The binder covered a largely helical surface of a four-helix bundle protein from Bacteroides, where a patch of leucine and valine side chains lay among charged and polar residues.

Target sequence: MATYNQLPVYKATYDLLLYVYQIGKDVQRDYRYTLGETLKKDLIAILILIYRANSARQKVETILEAREKLVAVRLQLRLLRDLKQLSLKNYANAALMTESISKQLSAWQKSYEGRSSTD

Starting binder, a nanobody: EVQLVESGGGLVQPGGSLRLSCTASGMIRRIQLMGWYRQAPGNQRELAATIFRRGTTVYADSVKGRFTISRDKNTVYLQMNSLKPEDTAVYYCHLFANTRGGKFGEYWGQGTQVTVSS

Structure prediction before any mutation:
């Protein structure tokens, strides 16, 4: 079993968190302390869920929770774009990163759904 | 099924006030945020205001200081003061919520017209 920090999905999520901190410098203070902080908290929560899923015997439920939080992250990024707090380029980059994380979480979940055999 | 019922739009003179309301009903487990978007003719829909489950409010710069969003249970309100012709738009209630089975859903109202005209 690989350690959680060696998982590609963990690295992808960590990279998105760093990117959000980087692009957050340009967000107006009022949005940064409200919507920006909620976004960061949700990304940190996803990292914790990936850690738990890596150690869990029953991974599917934990991965589902991470996927639901990623949907919230996508909505929060869209709200920042809608408020003109992200450039189209920065929003597009972040959106592509969330797509990559989503595909990796889905594949991870499906690999353990296929292990529910009669044996 | 989730329903959003909006009210409070209308015609008002510049400098006037209107109060919009929107009530969410149906199989809602937890409201994560409610808010208002608006769309003027020929323009894209834009965010006006949002209120989160825990009470944090977010406003577009164009309405900050004039609009106040609030929520009481499943009803969101938008108090619109010092209205300008530029505020003329269809206002759409917006809901993001957990529904049956823990799934997230995004829901929109039918829209209510606000017209600011001298």
């Amino acid at each position: 079993m690989a350690t959680y920090n060696q998982l590609p999905v963990y690295k992808a999520t960590y990279d998105l968190l760093l990117y959000v901190y980087q692009i957050g410098k340009d967000v107006q203070r009022d949005y940064r302390y409200t919507l920006g902080e909620t976004l960061k908290k949700d990304l940190i929560a996803i990292l914790i869920l990936i850690y738990r899923a890596n150690s869990a015997r029953q991974k599917v439920e934990t991965i589902l929770e991470a996927r639901e939080k990623l949907v919230a992250v996508r909505l929060q990024l869209r709200l920042l774009r809608d408020l003109k707090q992200l450039s189209l380029k920065n929003y597009a980059n972040a959106a592509l990163m969330t797509e990559s994380i989503s595909k990796q979480l889905s594949a991870w979940q499906k690999s353990y759904e296929g292990r529910s055999s009669t044996d | 099924e989730v329903q959003l019922v909006e009210s409070g739009g209308g015609l008002v003179q510049p400098g006037g006030s209107l109060r919009l309301s929107c009530t969410a009903s149906g199989m809602i487990r937890r409201i994560q945020l409610m808010g208002w978007y608006r769309q003027a003719p020929g323009n894209q829909r834009e965010l006006a205001a949002t209120i989160f489950r825990r009470g944090t409010t977010v406003y577009a710069d164009s309405v900050k200081g004039r609009f106040t969003i609030s929520r009481d249970k499943n009803t969101v309100y938008l108090q619109m003061n010092s209205l300008k012709p530029e505020d003329t738009a269809v206002y759409y209630c917006h809901l993001f919520a957990n529904t049956r089975g823990g799934k997230f859903g995004e829901y929109w109202g039918q829209g209510t017209q606000v017209t600011v005209s001298s």

Every structure and binding outcome described here was computed, not measured. Numbering is sequential along each chain and follows no antibody scheme.

In the starting design, the first baseline, the binder's second binding loop (CDR2) rested on target Y31, T34, L35 and L83. CDR3 covered target E68, V71 and L75 and formed a salt bridge with R78.

## Mutant 1

The binder bearing Q32N+T50I+R54Q was predicted to stick better than the baseline, and replaced it. In CDR2, I50 packed against target L79, whereas threonine had found no steady partner. Positions 32 and 54 made no lasting contact before or after. The added hydrophobic contact may have helped, but was not tested alone.

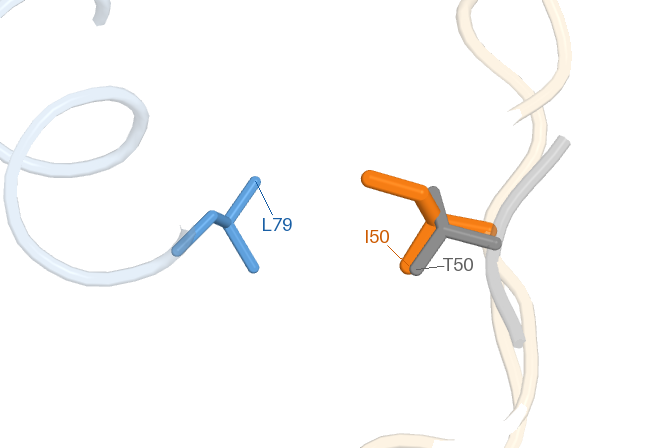
T50I is shown beside target L79, with the old side chain gray, the new one orange and the target's residues blue. Throughout, dashed lines are the polar contacts of just the one model drawn; the text follows the consensus of the predictions, so the two can differ.

## Mutant 2

I50L+F104H made the binder far inferior in predicted binding, and it could not be placed reliably on the target. Binder I50 had touched target L79, and F104 in CDR3 had covered target E68 and V71. Rebranching one side chain and making the other more polar may have spoiled this packing.

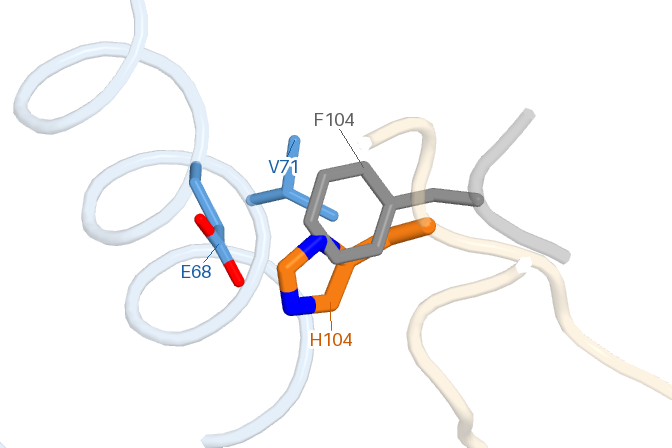
F104H is shown with target E68 and V71.

## Mutant 3

The modelled affinity of L33F+V58Y+F104K sank far below the baseline. The original residues had packed against target L75, Y31 and the E68/V71 pair, respectively. No dependable pose emerged, perhaps because the new rings crowded the interface or lysine replaced a nonpolar face poorly.

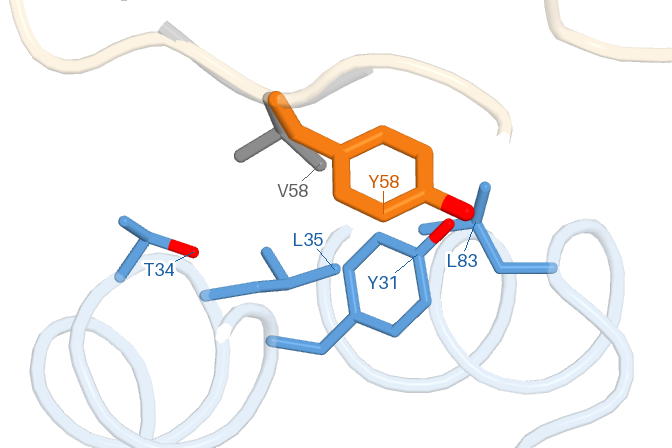
V58Y is overlaid on the earlier design's pose, near target Y31, T34, L35 and L83.

## Mutant 4

T56L+T57S+E106Q lost much of its predicted affinity. The CDR2 threonines had lain against target T34, T57 only lightly, while binder E106 had paired with target R78. Neutral glutamine cannot keep that salt bridge, a plausible cost, though the mutant's placement was uncertain.

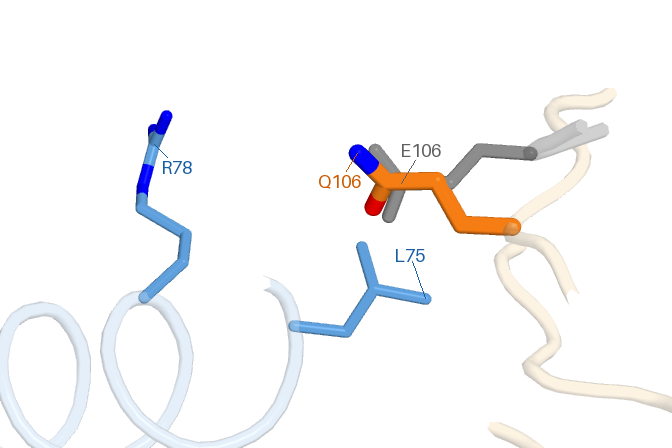
E106Q is shown with target L75 and R78.

## Mutant 5

The binder bearing R29Q+R30P+L33I was predicted to stick far worse, and had no trustworthy pose. Of these CDR1 residues, only L33 had made steady contact, with target L75. Proline or the β-branched isoleucine may have distorted the loop, which also lost positive charge.

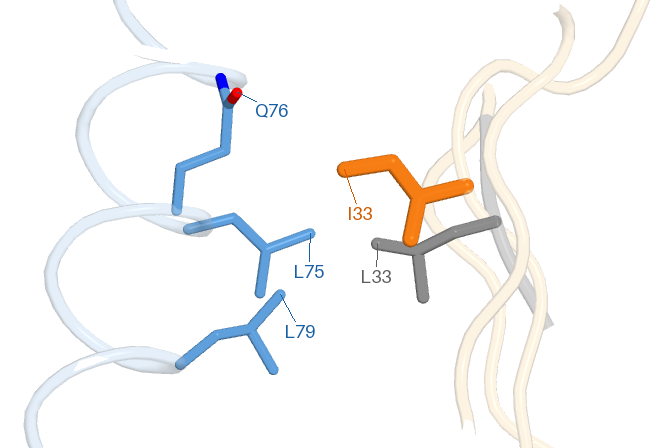
L33I is shown with target L75, Q76 and L79.

## Mutant 6

I50T+F96L+N98S made the binder superior in predicted binding and became the baseline. In CDR3, L96 kept phenylalanine's contacts with target V71 and L75 and added A72. Binder S98 hydrogen-bonded to target E68, which asparagine had only grazed. These gains apparently outweighed the restored T50's looser contact with target L79 and the loss of framework Y37's hydrogen bond to target D82.

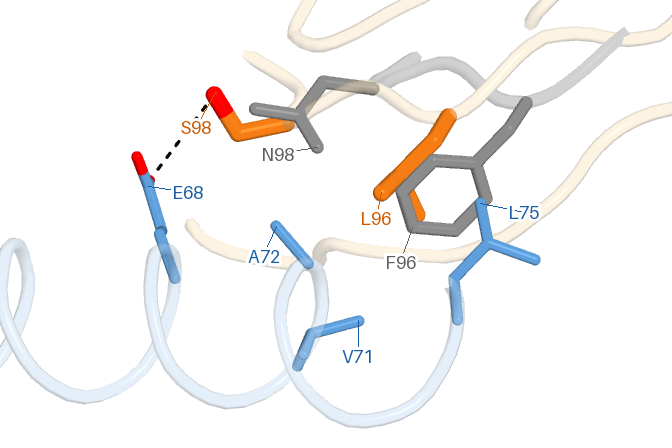
F96L and N98S are shown with target E68, V71, A72 and L75.

## Mutant 7

The computed affinity of N32Q+L33V rose above the baseline, and both mutations were carried forward. The restored Q32 reached target E68, where the shorter asparagine had made no steady contact, and V33 stayed on target L75. Nearby, binder R29 gained a salt bridge to target E61 and packing against L64 and E68, suggesting that CDR1 had settled more closely onto this acidic stretch.

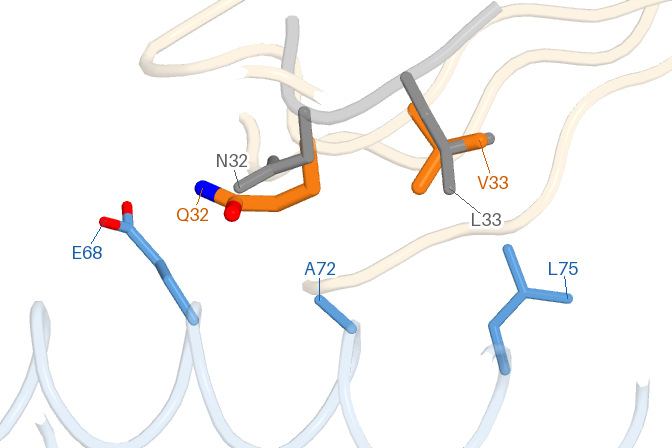
N32Q and L33V are shown with target E68, A72 and L75.

## Mutant 8

Y59F+L96F lost predicted affinity heavily. Binder F96 still met target V71 and L75, but position 59 in CDR2 lost its backbone hydrogen bond to target Y31, and framework D61 approached the like-charged target D30. Since removing a hydroxyl does not directly remove a backbone bond, the binder had probably shifted.

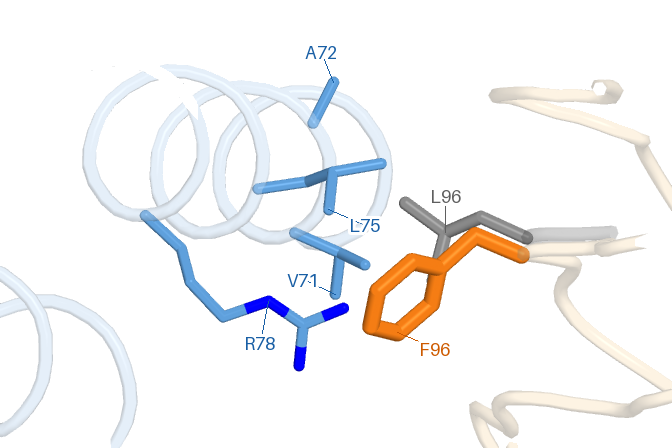
L96F is shown with target V71, A72, L75 and R78.

## Mutant 9

The binder bearing T50W+T56H+T57L was expected to stick far worse. Binder T56 had packed against target T34 and hydrogen-bonded to T38, while the other threonines brushed target L79 and T34. The larger side chains may have overfilled this space, though no reliable pose showed it.

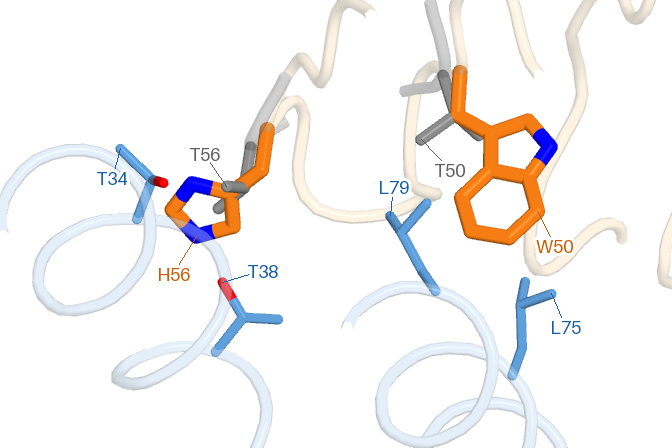
T56H and T50W are shown with target T34, T38, L75 and L79.

## Mutant 10

R29S+V58L+F104T left the binder far inferior in modelled binding. S29 gave up arginine's salt bridges to target E61 and E68. Binder T104 retained only target V71, where the ring had also spanned L64, R67 and E68. Binder L58 added target L83, apparently too little compensation.

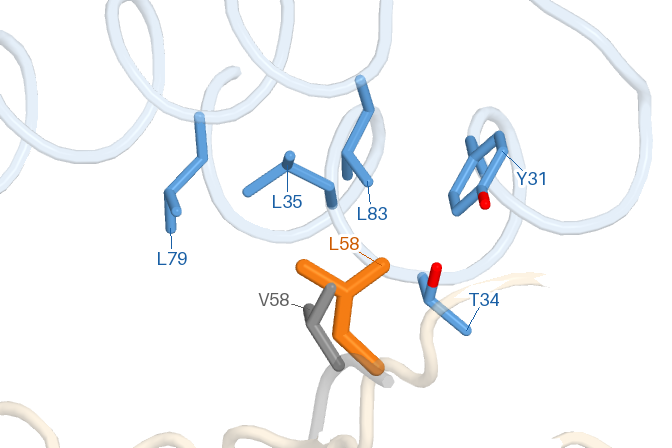
V58L is shown with target Y31, T34, L35, L79 and L83.

## Mutant 11

The predicted affinity of F52V+L96I fell far below the baseline. In CDR2, valine merely skimmed target L35 and Q76, against which F52 had packed. Binder I96 held target L75 but lost V71. Both β-branched replacements seemed to lack the necessary reach.

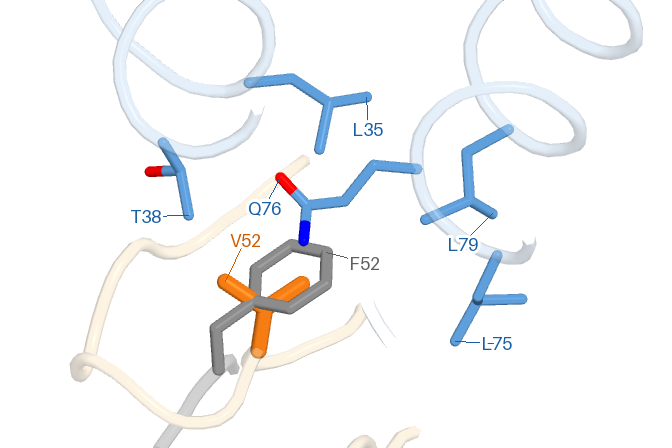
F52V is shown with target L35, T38, L75, Q76 and L79.

## Mutant 12

T56S+S98Y lost much of its computed affinity and had no credible placement. Serine removed a methyl group from binder position 56, beside target T34 and T38. Tyrosine may have been too bulky to reproduce the hydrogen bond from binder S98 to target E68.

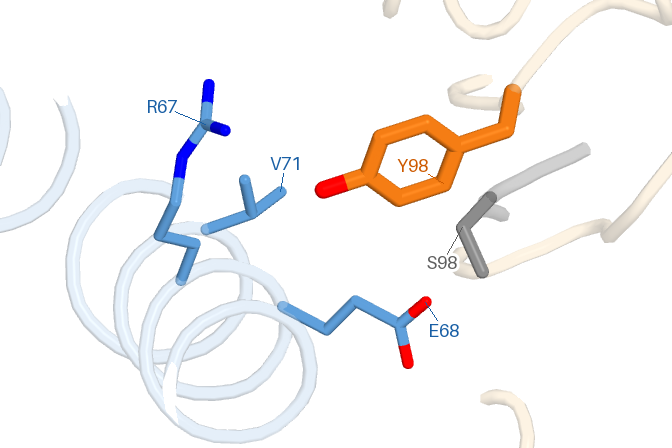
S98Y is shown with target R67, E68 and V71.

## Mutant 13

The binder bearing V33L+Q54F+S98R was predicted to stick far worse, with its pose unresolved. In the baseline, V33 touched target L75, while binder Q54 and S98 hydrogen-bonded to target D42 and E68, respectively. Every mutation added bulk, and phenylalanine has no side-chain donor for D42, so crowding or lost bonding could have contributed.

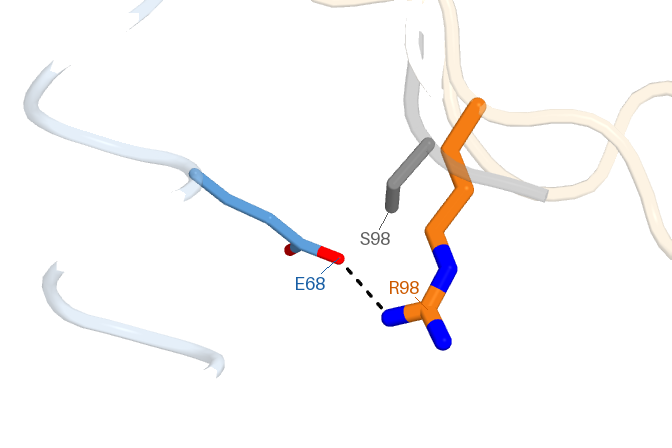
S98R is shown with target E68.

## Mutant 14

F52Q+L96S+F104Y made the binder far inferior in predicted binding. Q52 hydrogen-bonded to target Q76 but left L35, binder S96 lost target V71, and binder Y104 shifted from target L64, R67 and E68 toward L75. Binder R29 also lost its bridge to target E61. New polar bonds apparently could not repay these losses.

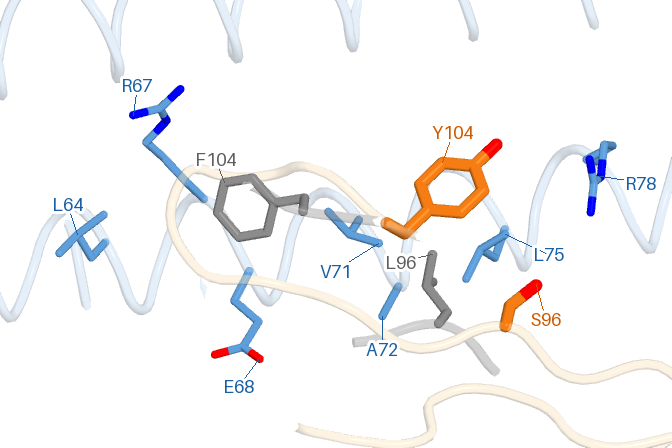
F104Y and L96S are shown with target L64, R67, E68, V71, A72, L75 and R78.

## Mutant 15

The modelled affinity of F52T+S98R dropped far below the baseline. The mutations removed the ring lying on target L35 and Q76 and the small hydrogen-bond donor facing target E68. Without a dependable pose, the contacts could not apportion the loss.

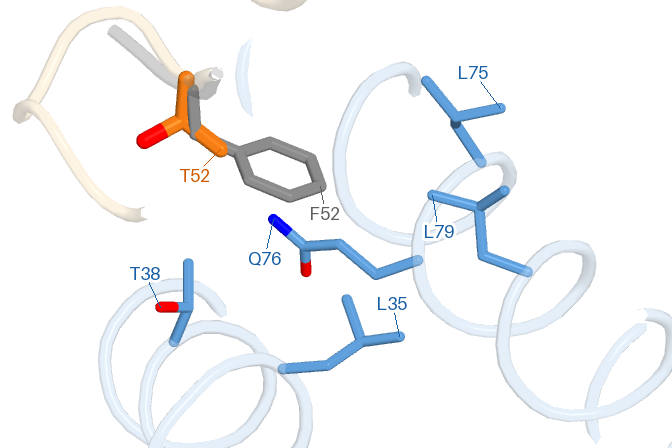
F52T is overlaid on the earlier design's pose, near target L35, T38, L75, Q76 and L79.

## Mutant 16

T56E+T57S+F104L lost predicted affinity. E56 still packed against target T34 but no longer hydrogen-bonded to T38, and binder position 57 remained marginal. Binder L104 kept target R67, E68 and V71 but lost L64, suggesting that leucine was a partial substitute for the ring.

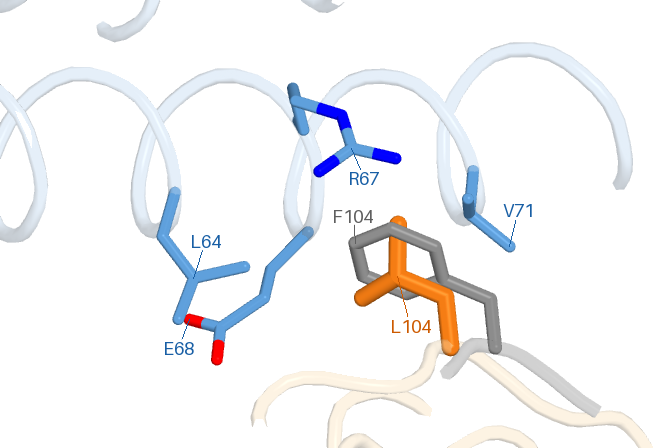
F104L is shown with target L64, R67, E68 and V71.

## Mutant 17

The binder bearing T50A+L96F+S98N was expected to stick far worse and could not be positioned with confidence. Alanine trimmed a light contact with target L79, while the reversions replaced the leucine on target V71 and L75 and the serine bonded to E68. Earlier baselines had accommodated binder F96 and N98, so their effect may have depended on context.

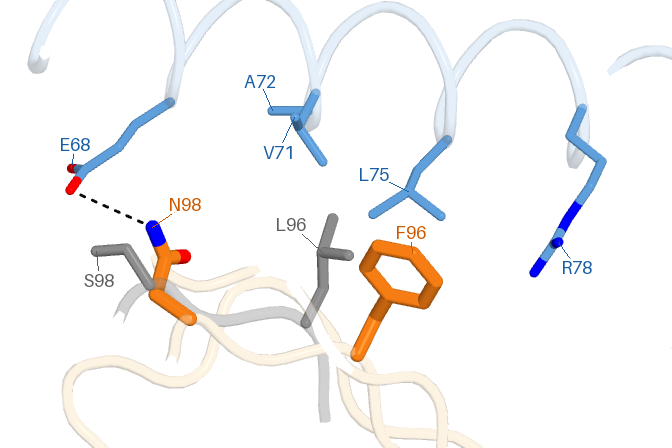
L96F and S98N are shown with target E68, V71, A72, L75 and R78.

## Mutant 18

R29Y+Q32E+E106A left the binder far inferior in computed binding, with no reliable pose. It removed the salt-bridge partners of target E61, E68 and R78, and put a carboxylate where glutamine had touched target E68. Poorer charge complementarity was a likely cause.

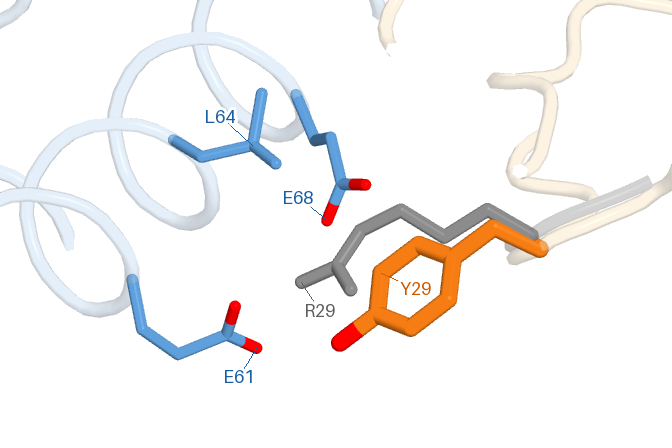
R29Y is overlaid on the earlier design's pose, near target E61, L64 and E68.

## Mutant 19

The predicted affinity of Q32N+V33L+S98R sank below the baseline. Binder L33 stayed on target L75, and binder R98 formed a salt bridge with target E68. However, binder N32 and R29 lost their packing on that glutamate, and R29 its bridge to target E61. The new ion pair seemingly did not offset the loosening of CDR1.

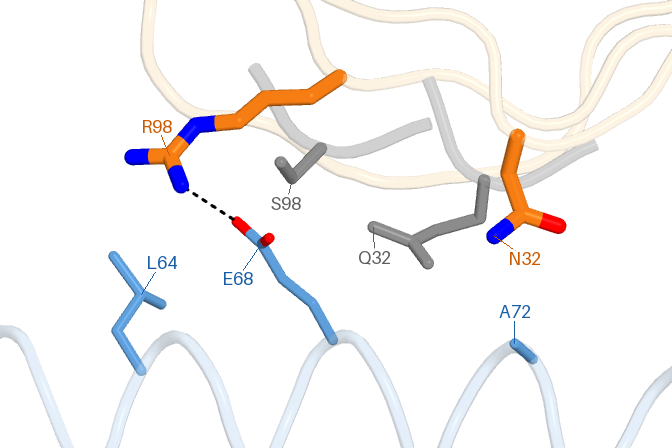
S98R and Q32N are shown with target L64, E68 and A72.

## The resulting design

Mutant 7 was the best design overall and was predicted to bind far better than the start, from which it differed by L33V+R54Q+F96L+N98S.

Final sequence: EVQLVESGGGLVQPGGSLRLSCTASGMIRRIQVMGWYRQAPGNQRELAATIFRQGTTVYADSVKGRFTISRDKNTVYLQMNSLKPEDTAVYYCHLLASTRGGKFGEYWGQGTQVTVSS

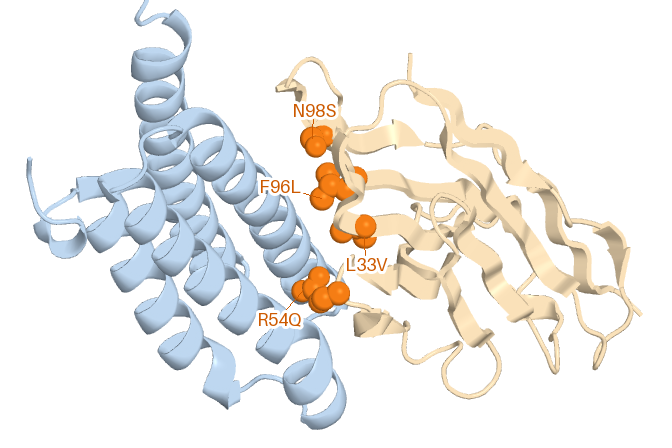
The whole final complex is shown with the target pale blue, the binder pale orange and the side chains that differ from the start as orange spheres.

Because mutations always came in groups, preferences at single positions remain inferences. The predictions favored closely fitted hydrophobic side chains at the center: binder V33 and L96 on target L75, binder L96 and F104 on target V71, and binder F52 and V58 on target L35. Framework L47 covered target L79 and L83, while binder Y59, D61 and K64 held target Y31.

Around this core, they favored complementary charges, with binder R29 facing target E61 and E68 and binder E106 facing target R78. They also favored neutral polar residues: binder Q32 and S98 at target E68, binder Q54 at target D42, and binder T56 at target T38. They disfavored combinations that removed these charges, replaced the phenylalanines at binder positions 52 and 104, changed the leucine at 96, or enlarged the small side chains at 33, 56 and 98.